Sequence changes in a minibinder against HicA

The target was the bacterial protein HicA: MNSKQKKTLVAVFKDPVSGTIEWAALENLLVAAGANVIEGNGSRVKFEKDGIIASFHLPHPNKEAKRYQVRDAREFLTQIGVEP

The starting minibinder had this sequence: DAFYSWILSYNKKKAEFHITIRGNGQRIIMIFRALEAPKSEKEYLKLQAKVVNVIDDVLDKYGKLSAEKIVELMEKRLKKYGLEKVSHEIVNEQ

Co-folded model of the target and the binder:
Amino acid sequence: MNSKQKKTLVAVFKDPVSGTIEWAALENLLVAAGANVIEGNGSRVKFEKDGIIASFHLPHPNKEAKRYQVRDAREFLTQIGVEP
Amino acid sequence: DAFYSWILSYNKKKAEFHITIRGNGQRIIMIFRALEAPKSEKEYLKLQAKVVNVIDDVLDKYGKLSAEKIVELMEKRLKKYGLEKVSHEIVNEQ
């Protein structure tokens, strides 16, 4: 995990929940944390690690992840044992 | 305002699927127990795939309904695969 990804990890765990994290940075963080990308249909993408699955709608056309997506990413990271 | 995202996990010791669904400022937490625990990794993955498909289908078709209706639909659909609802909780977020 590189320093940009570590910064993203710290940002995901900050309160209040950030509205400025780019979706691409969030996706890169989940992959760097060891999640497998599972093909989603159209606007959905799924991540899997250790039998834990998280499904997200892509935030098109916005670049920023929605706050609820940051909450879901935080929960997924916590369940797979990844914290800052 | 609809339910858009979810997380699924499995507790092997209890043979329970744990499902969290988020949307509409709410979080739905559901626990479903397998009446017959899968006996192999292959059986588990088949059952997991069915659970995934049910969640996606319910949210794609009915994600704009109330949290209570989503729980009801999930319970009805998952019962067909030998999964019994143990509990659910609906929590307001933010």

The structures, and the effect of every sequence change on binding, were inferred from computer predictions rather than measured.

With Q48I introduced as the first candidate, the binder's predicted affinity for HicA fell. Gln48, in the binder's first helix, had rested against target Ile53 and made a hydrogen bond to the backbone of target Gly51. Isoleucine kept the Ile53 contact, but its side chain had no polar group to make that bond, which probably contributed to the loss.

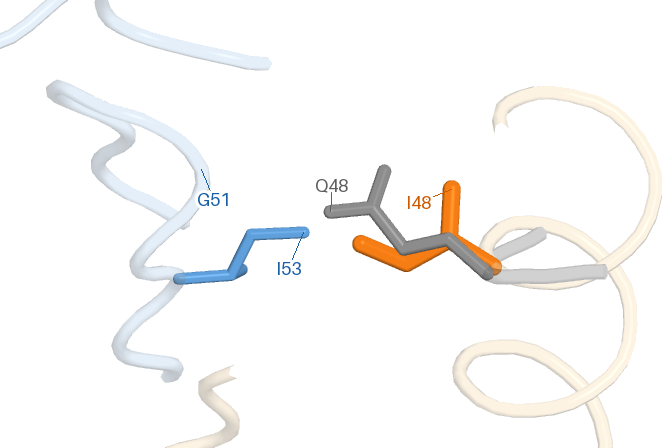
Q48I beside target Gly51 and Ile53, with the old side chain in gray, the new one in orange and the target's residues in blue. Throughout, dashed lines are the polar contacts of just the one model drawn; the text counts only contacts that most of the models share.

The modelled grip of the D56N variant loosened sharply. Further along the same helix, binder Asp56 had formed a salt bridge with target Lys46, whereas asparagine only grazed target Arg44. The mutation preserved the size of the side chain while removing its charge, so the charge was very likely what mattered here.

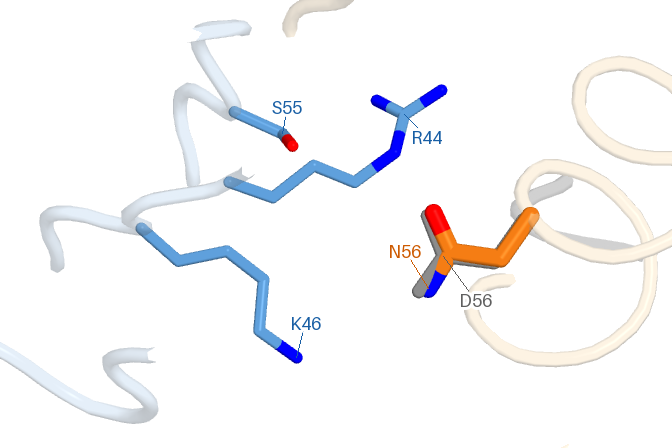
D56N with target Arg44, Lys46 and Ser55.

What V52S did to predicted binding was weaken it. Valine and serine, again in the binder's first helix, both lightly brushed target Lys46 and Ile53. Binder Trp6 even gained a hydrogen bond to target Ser55, and binder Asp56 a salt bridge to target Arg44. The contacts did not explain the decline, though a smaller, polar residue may have supported the surrounding structure less well.

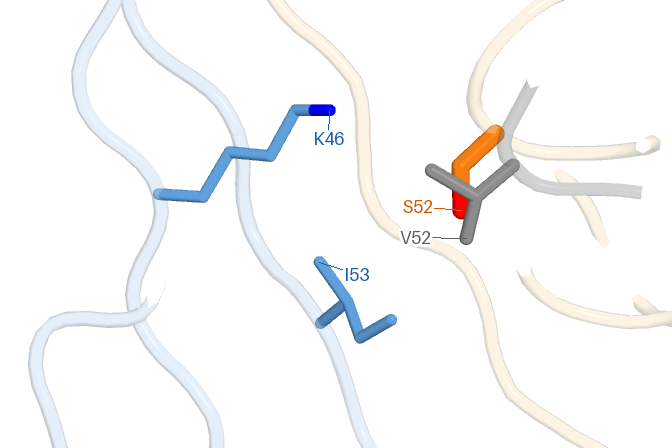
V52S near target Lys46 and Ile53.

Grafting Q48Y onto the running best, still the starting design, greatly loosened its computed grip. Like glutamine, binder Tyr48 hydrogen bonded to the backbone of target Gly51 and lay against target Ile53, so no missing contact accounted for the result. Taken with the isoleucine candidate, it suggested that this position needed glutamine's slim, flexible shape as well as its hydrogen bond.

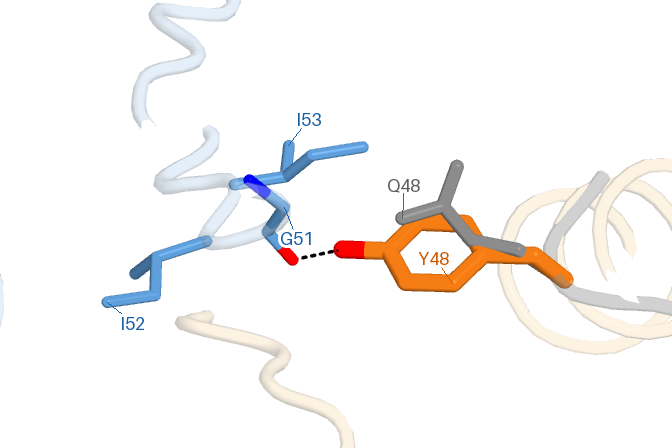
Q48Y with target Gly51, Ile52 and Ile53.

Q94E seemed, in the predictions, to leave affinity about intact. Gln94, at the end of the binder's tail, had only skimmed target Arg71, and glutamate found no lasting partner. Simply placing an acid near an arginine did not produce a salt bridge, and the mutation was not kept.

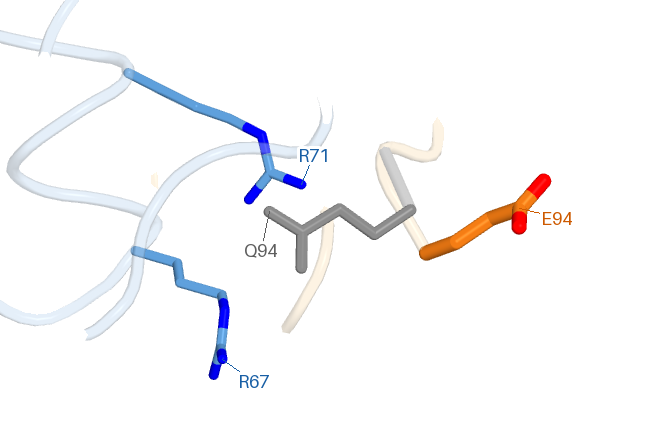
Q94E with target Arg67 and Arg71.

Within the binder's first strand, the Y4E change increased predicted affinity. Binder Tyr4 had made a backbone hydrogen bond to target Arg44 and leaned on target His57 and Tyr68. Glutamate retained all of that and added a hydrogen bond to Tyr68, against which binder Arg22 now also settled. A carboxylate, as a good hydrogen bond acceptor, plausibly suited both the tyrosine and its basic surroundings. This candidate became the running best.

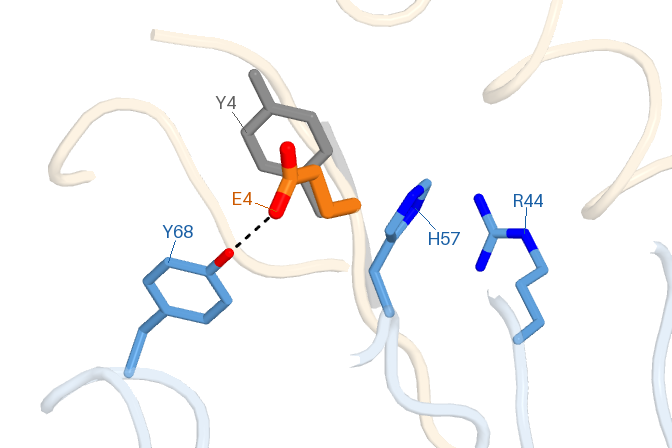
Y4E among target Arg44, His57 and Tyr68.

With I29T/Y81L introduced, the computed affinity rose. Neither position, in the binder's third strand and second helix respectively, held a consistent contact with HicA before or after. The hydrogen bond from binder Gln48 to the backbone of target Gly51, present in the starting design, reappeared. The benefit may have come indirectly through the binder's fold, and neither mutation could be credited alone. Both were carried forward with Y4E.

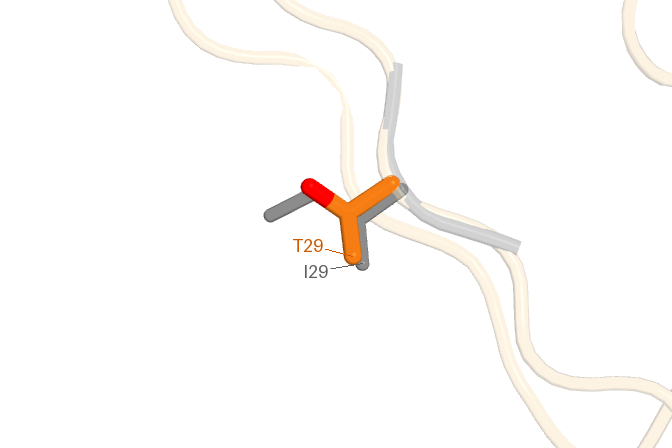
I29T, with no target residue close enough to be drawn.

The predicted grip of the I7Y/R22Q variant slackened considerably. In the binder's first strand, Ile7 had nestled among target Ala54, Asp72, Glu75 and Phe76. Tyrosine still touched Ala54 and hydrogen bonded to Glu75, but lost Asp72 and Phe76. In the second strand, binder Arg22 had formed salt bridges with target Asp72 and Glu75 and lain along target Tyr68 and Arg71, while glutamine offered only a hydrogen bond to Asp72. Binder Thr20 also lost its hydrogen bond to target Glu75. A poorer fit, the missing positive charge, or both could have been responsible.

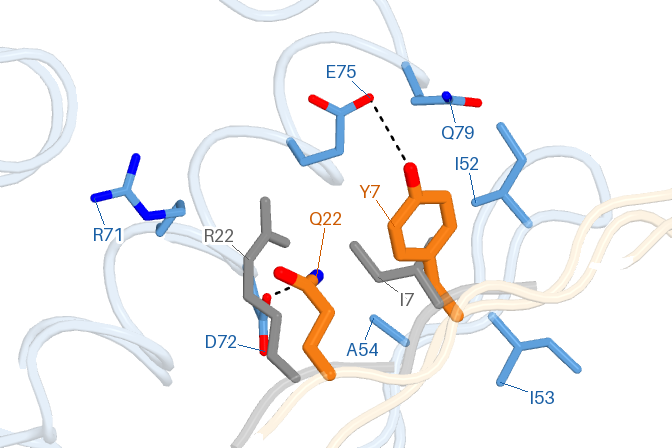
I7Y/R22Q with target residues including Ala54, Arg71, Asp72 and Glu75.

What W6N/L8Y did to modelled binding was weaken it. These positions in the binder's first strand paired, backbone to backbone, with target Ser55 and Ile53, and the pairing survived. But binder Trp6 had also covered target Lys46, Ile53 and Ser55, which the small asparagine did not. Binder Tyr8 added contact with Ile53, while binder Thr20 and Gln48 lost their hydrogen bonds to HicA. Losing the broad ring was a plausible cause, though the mutations were not tested separately.

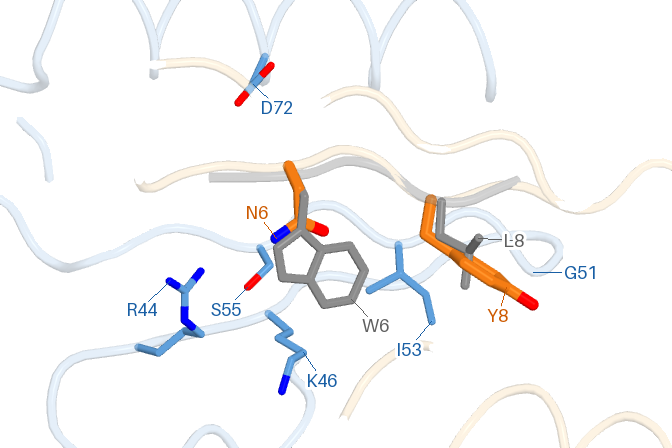
W6N/L8Y with target residues including Lys46, Ile53 and Ser55.

Grafting D56E/E93A onto the running best loosened its predicted grip a great deal. Binder Asp56 had been bridging to both Arg44 and Lys46 of the target, and the longer glutamate kept only Lys46. In the binder's tail, alanine gave up the salt bridge and close contact that Glu93 had made with target Arg71. Charge pairing suffered at separate sites, and this candidate could not apportion the cost.

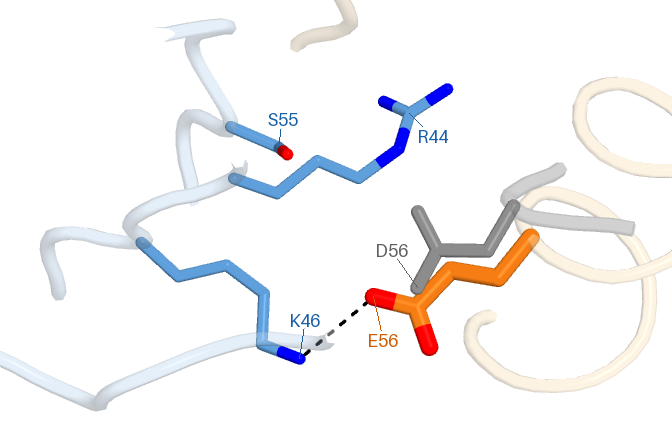
D56E beside target Arg44, Lys46 and Ser55.

I7H/L8H seemed to diminish the computed affinity severely. Binder His7 stayed against target Ala54, Asp72 and Glu75 and hydrogen bonded to Glu75, but no longer reached target Phe76. Binder His8 kept the backbone pairing with target Ile53 and also leaned on it. As with tyrosine at position 7, the new bond came alongside the loss of Phe76 and of binder Thr20's bond to Glu75. That hinted at a preference for an aliphatic side chain, although each candidate carried another mutation.

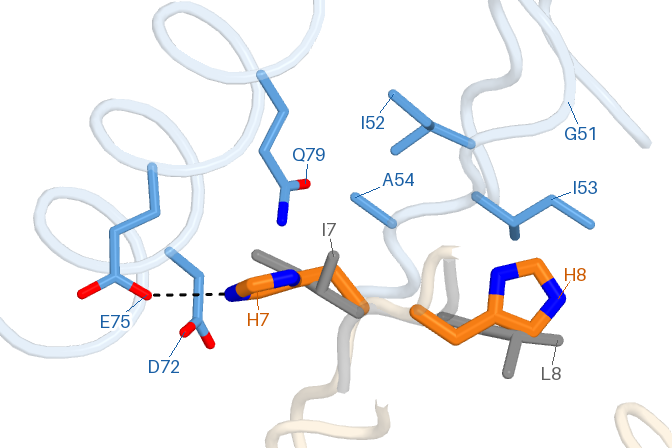
I7H/L8H with target residues including Ile53, Ala54, Asp72 and Glu75.

Within the binder, the L59H/E93K change markedly decreased predicted affinity. In the first helix, histidine turned Leu59's glancing contact with target Arg44 into a hydrogen bond. In the tail, however, lysine abolished the salt bridge to target Arg71 and put a like charge in its vicinity. Binder Thr20 again lost its bond to target Glu75. The charge reversal was a reasonable suspect, but a cost from the histidine could not be excluded.

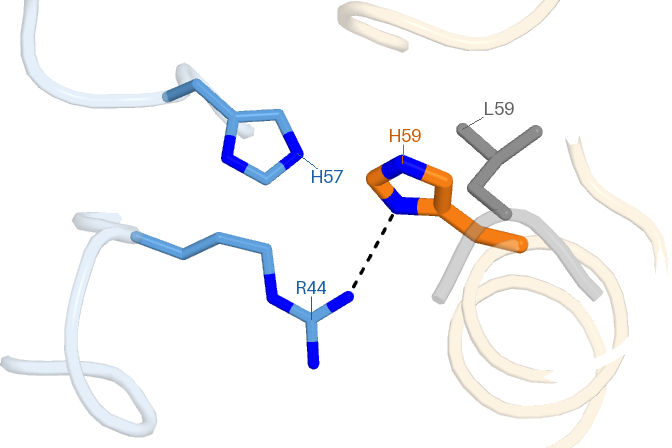
L59H near target Arg44 and His57.

With D60Q introduced, the modelled affinity held roughly steady. Asp60, in the binder's first helix, had formed a salt bridge with target Arg44, and glutamine made no persistent contact. This bridge was apparently dispensable, perhaps because binder Asp56 could also engage Arg44. The running best kept its aspartate.

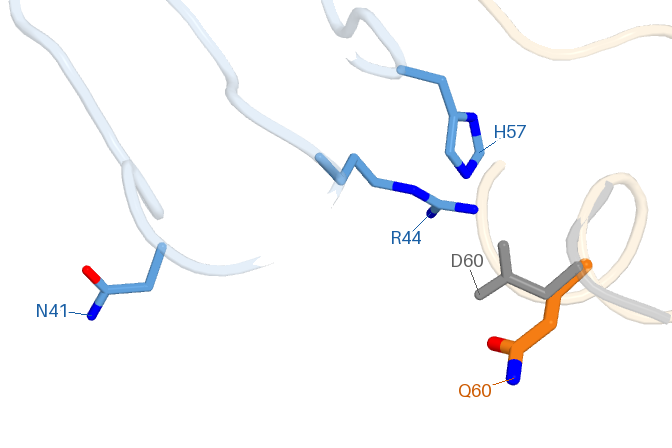
D60Q with target Asn41, Arg44 and His57.

The predicted grip of the S5G variant tightened. Ser5, in the binder's first strand, had touched target Tyr68 and hydrogen bonded to target Asp72. Glycine made only faint contact with those residues and target Ser55, while neighbouring binder Glu4 gained contact with Tyr68. Removing the side chain may have let the strand sit more comfortably, outweighing the lost bond. S5G joined Y4E/I29T/Y81L in the running best.

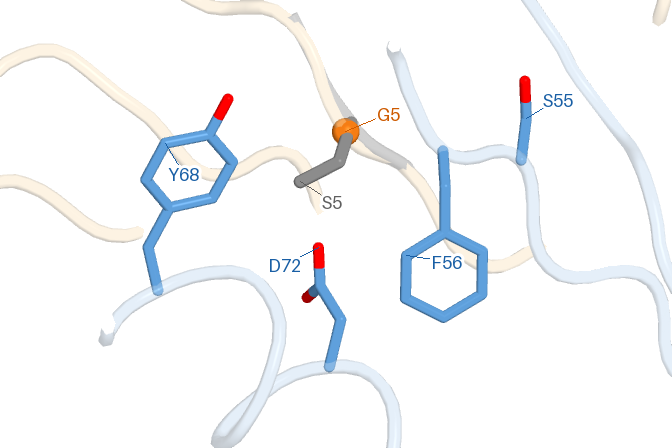
S5G among target Ser55, Phe56, Tyr68 and Asp72.

What E93A did on its own was weaken predicted binding. The binder's tail lost both its salt bridge and its close contact with target Arg71, with no other contacts changing, which argued that this acid was useful. The decline was smaller than with D56E/E93A, suggesting that D56E had carried a cost too, although that earlier candidate lacked S5G.

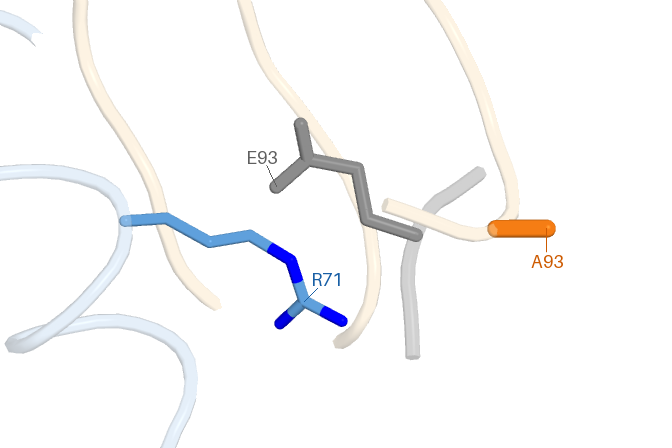
E93A beside target Arg71.

Grafting G5W onto the running best loosened its modelled grip. Where glycine had hardly met HicA, binder Trp5 pressed against target Ala54, Phe56, Asp72 and Glu75, and binder Arg27 gained a salt bridge to Glu75. Yet binder Ile7 exchanged target Asp72 and Glu75 for Ile52 and Gln79, and binder Glu4 no longer rested on target Tyr68. The large ring appeared to win its contacts by displacing its neighbours.

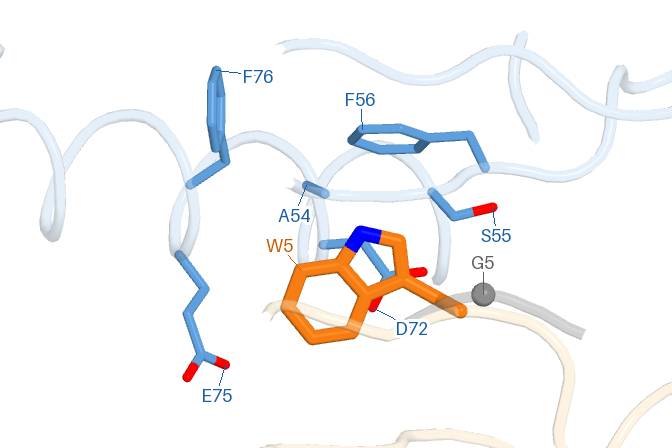
G5W with target residues including Ala54, Phe56, Asp72 and Glu75.

G5K/Q94D seemed to diminish predicted affinity drastically. Beforehand, binder Gly5 had sat lightly against target Ser55, Tyr68 and Asp72, and binder Gln94 had made a backbone hydrogen bond to target Arg71. Afterwards, the binder could not be placed reliably on HicA, leaving no new contacts to interpret. Crowding by lysine would have fitted the serine and tryptophan results, but that remained a guess.

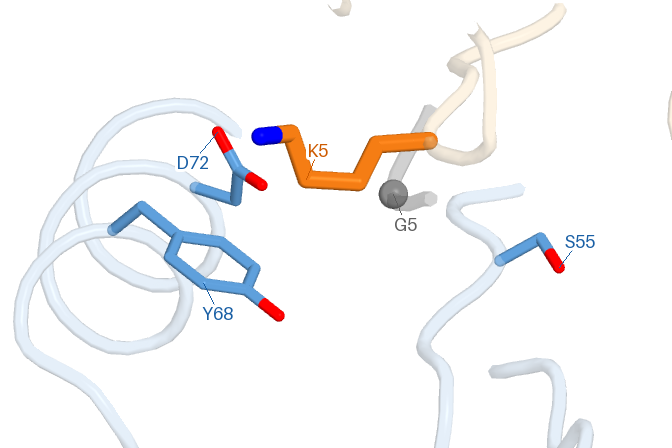
G5K with target Ser55, Tyr68 and Asp72.

Within the binder, the F3Q/W6Y change did not appreciably alter computed affinity. Position 3, in a loop, had no regular target partner either way. Binder Tyr6 kept the backbone pairing and contact with target Ser55 but lacked tryptophan's reach to target Lys46 and Ile53, which binder Val52 and Leu8 respectively took up. A smaller aromatic ring thus looked tolerable in this combination, though neither mutation was retained.

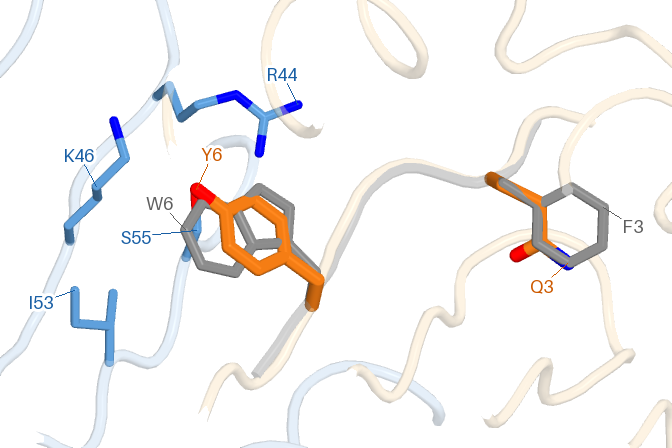
F3Q/W6Y with target Arg44, Lys46, Ile53 and Ser55.

With G23I introduced, the predicted affinity fell. Gly23, in the binder's second strand, had just reached target Tyr68, and isoleucine made no stable contact. Meanwhile, binder Glu4 lost its hydrogen bonds to target Arg44 and Tyr68 and its contact with target His57. The added bulk probably disturbed the neighbouring first strand.

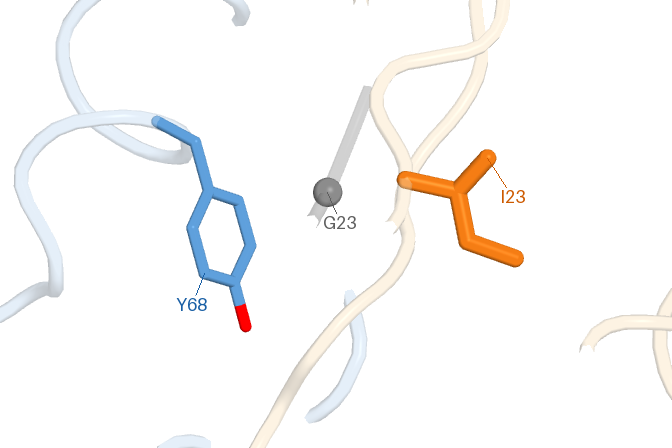
G23I near target Tyr68.

The best design overall carried Y4E/S5G/I29T/Y81L. It was predicted to bind far better than the start, with a confidently modelled interface, and had this sequence: DAFEGWILSYNKKKAEFHITIRGNGQRITMIFRALEAPKSEKEYLKLQAKVVNVIDDVLDKYGKLSAEKIVELMEKRLKKLGLEKVSHEIVNEQ

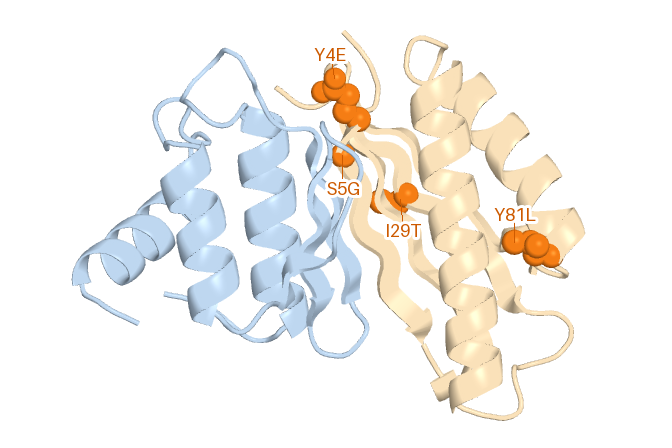
The whole final complex, with HicA in pale blue, the binder in pale orange and the side chains that differ from the start as orange spheres.

So what did HicA want from a binder? The predictions favored a first strand that paired its backbone with target Ile53 and Ser55, through binder Leu8 and Trp6. Along that strand, they favored glutamate at position 4, which in the final design bonded to target Tyr68 and formed a salt bridge with target Lys66, and glycine at position 5. Less certainly, because the evidence came from combined mutations, they favored an aromatic ring at position 6 and isoleucine at position 7, reaching target Phe76.

Around the strand, the predictions favored matched charges: binder Asp56 against target Lys46, binder Glu93 against target Arg71, and probably binder Arg22 against target Asp72 and Glu75. Binder Asp60 mattered less. They also preferred glutamine at binder position 48, valine over serine at 52, and the binder's Thr29 and Leu81 as a pair away from the interface. The changes to avoid, by these predictions, were removing the charge at binder position 56 or 93, adding bulk at 5 or 23, and gaining new contacts at the expense of well seated neighbours.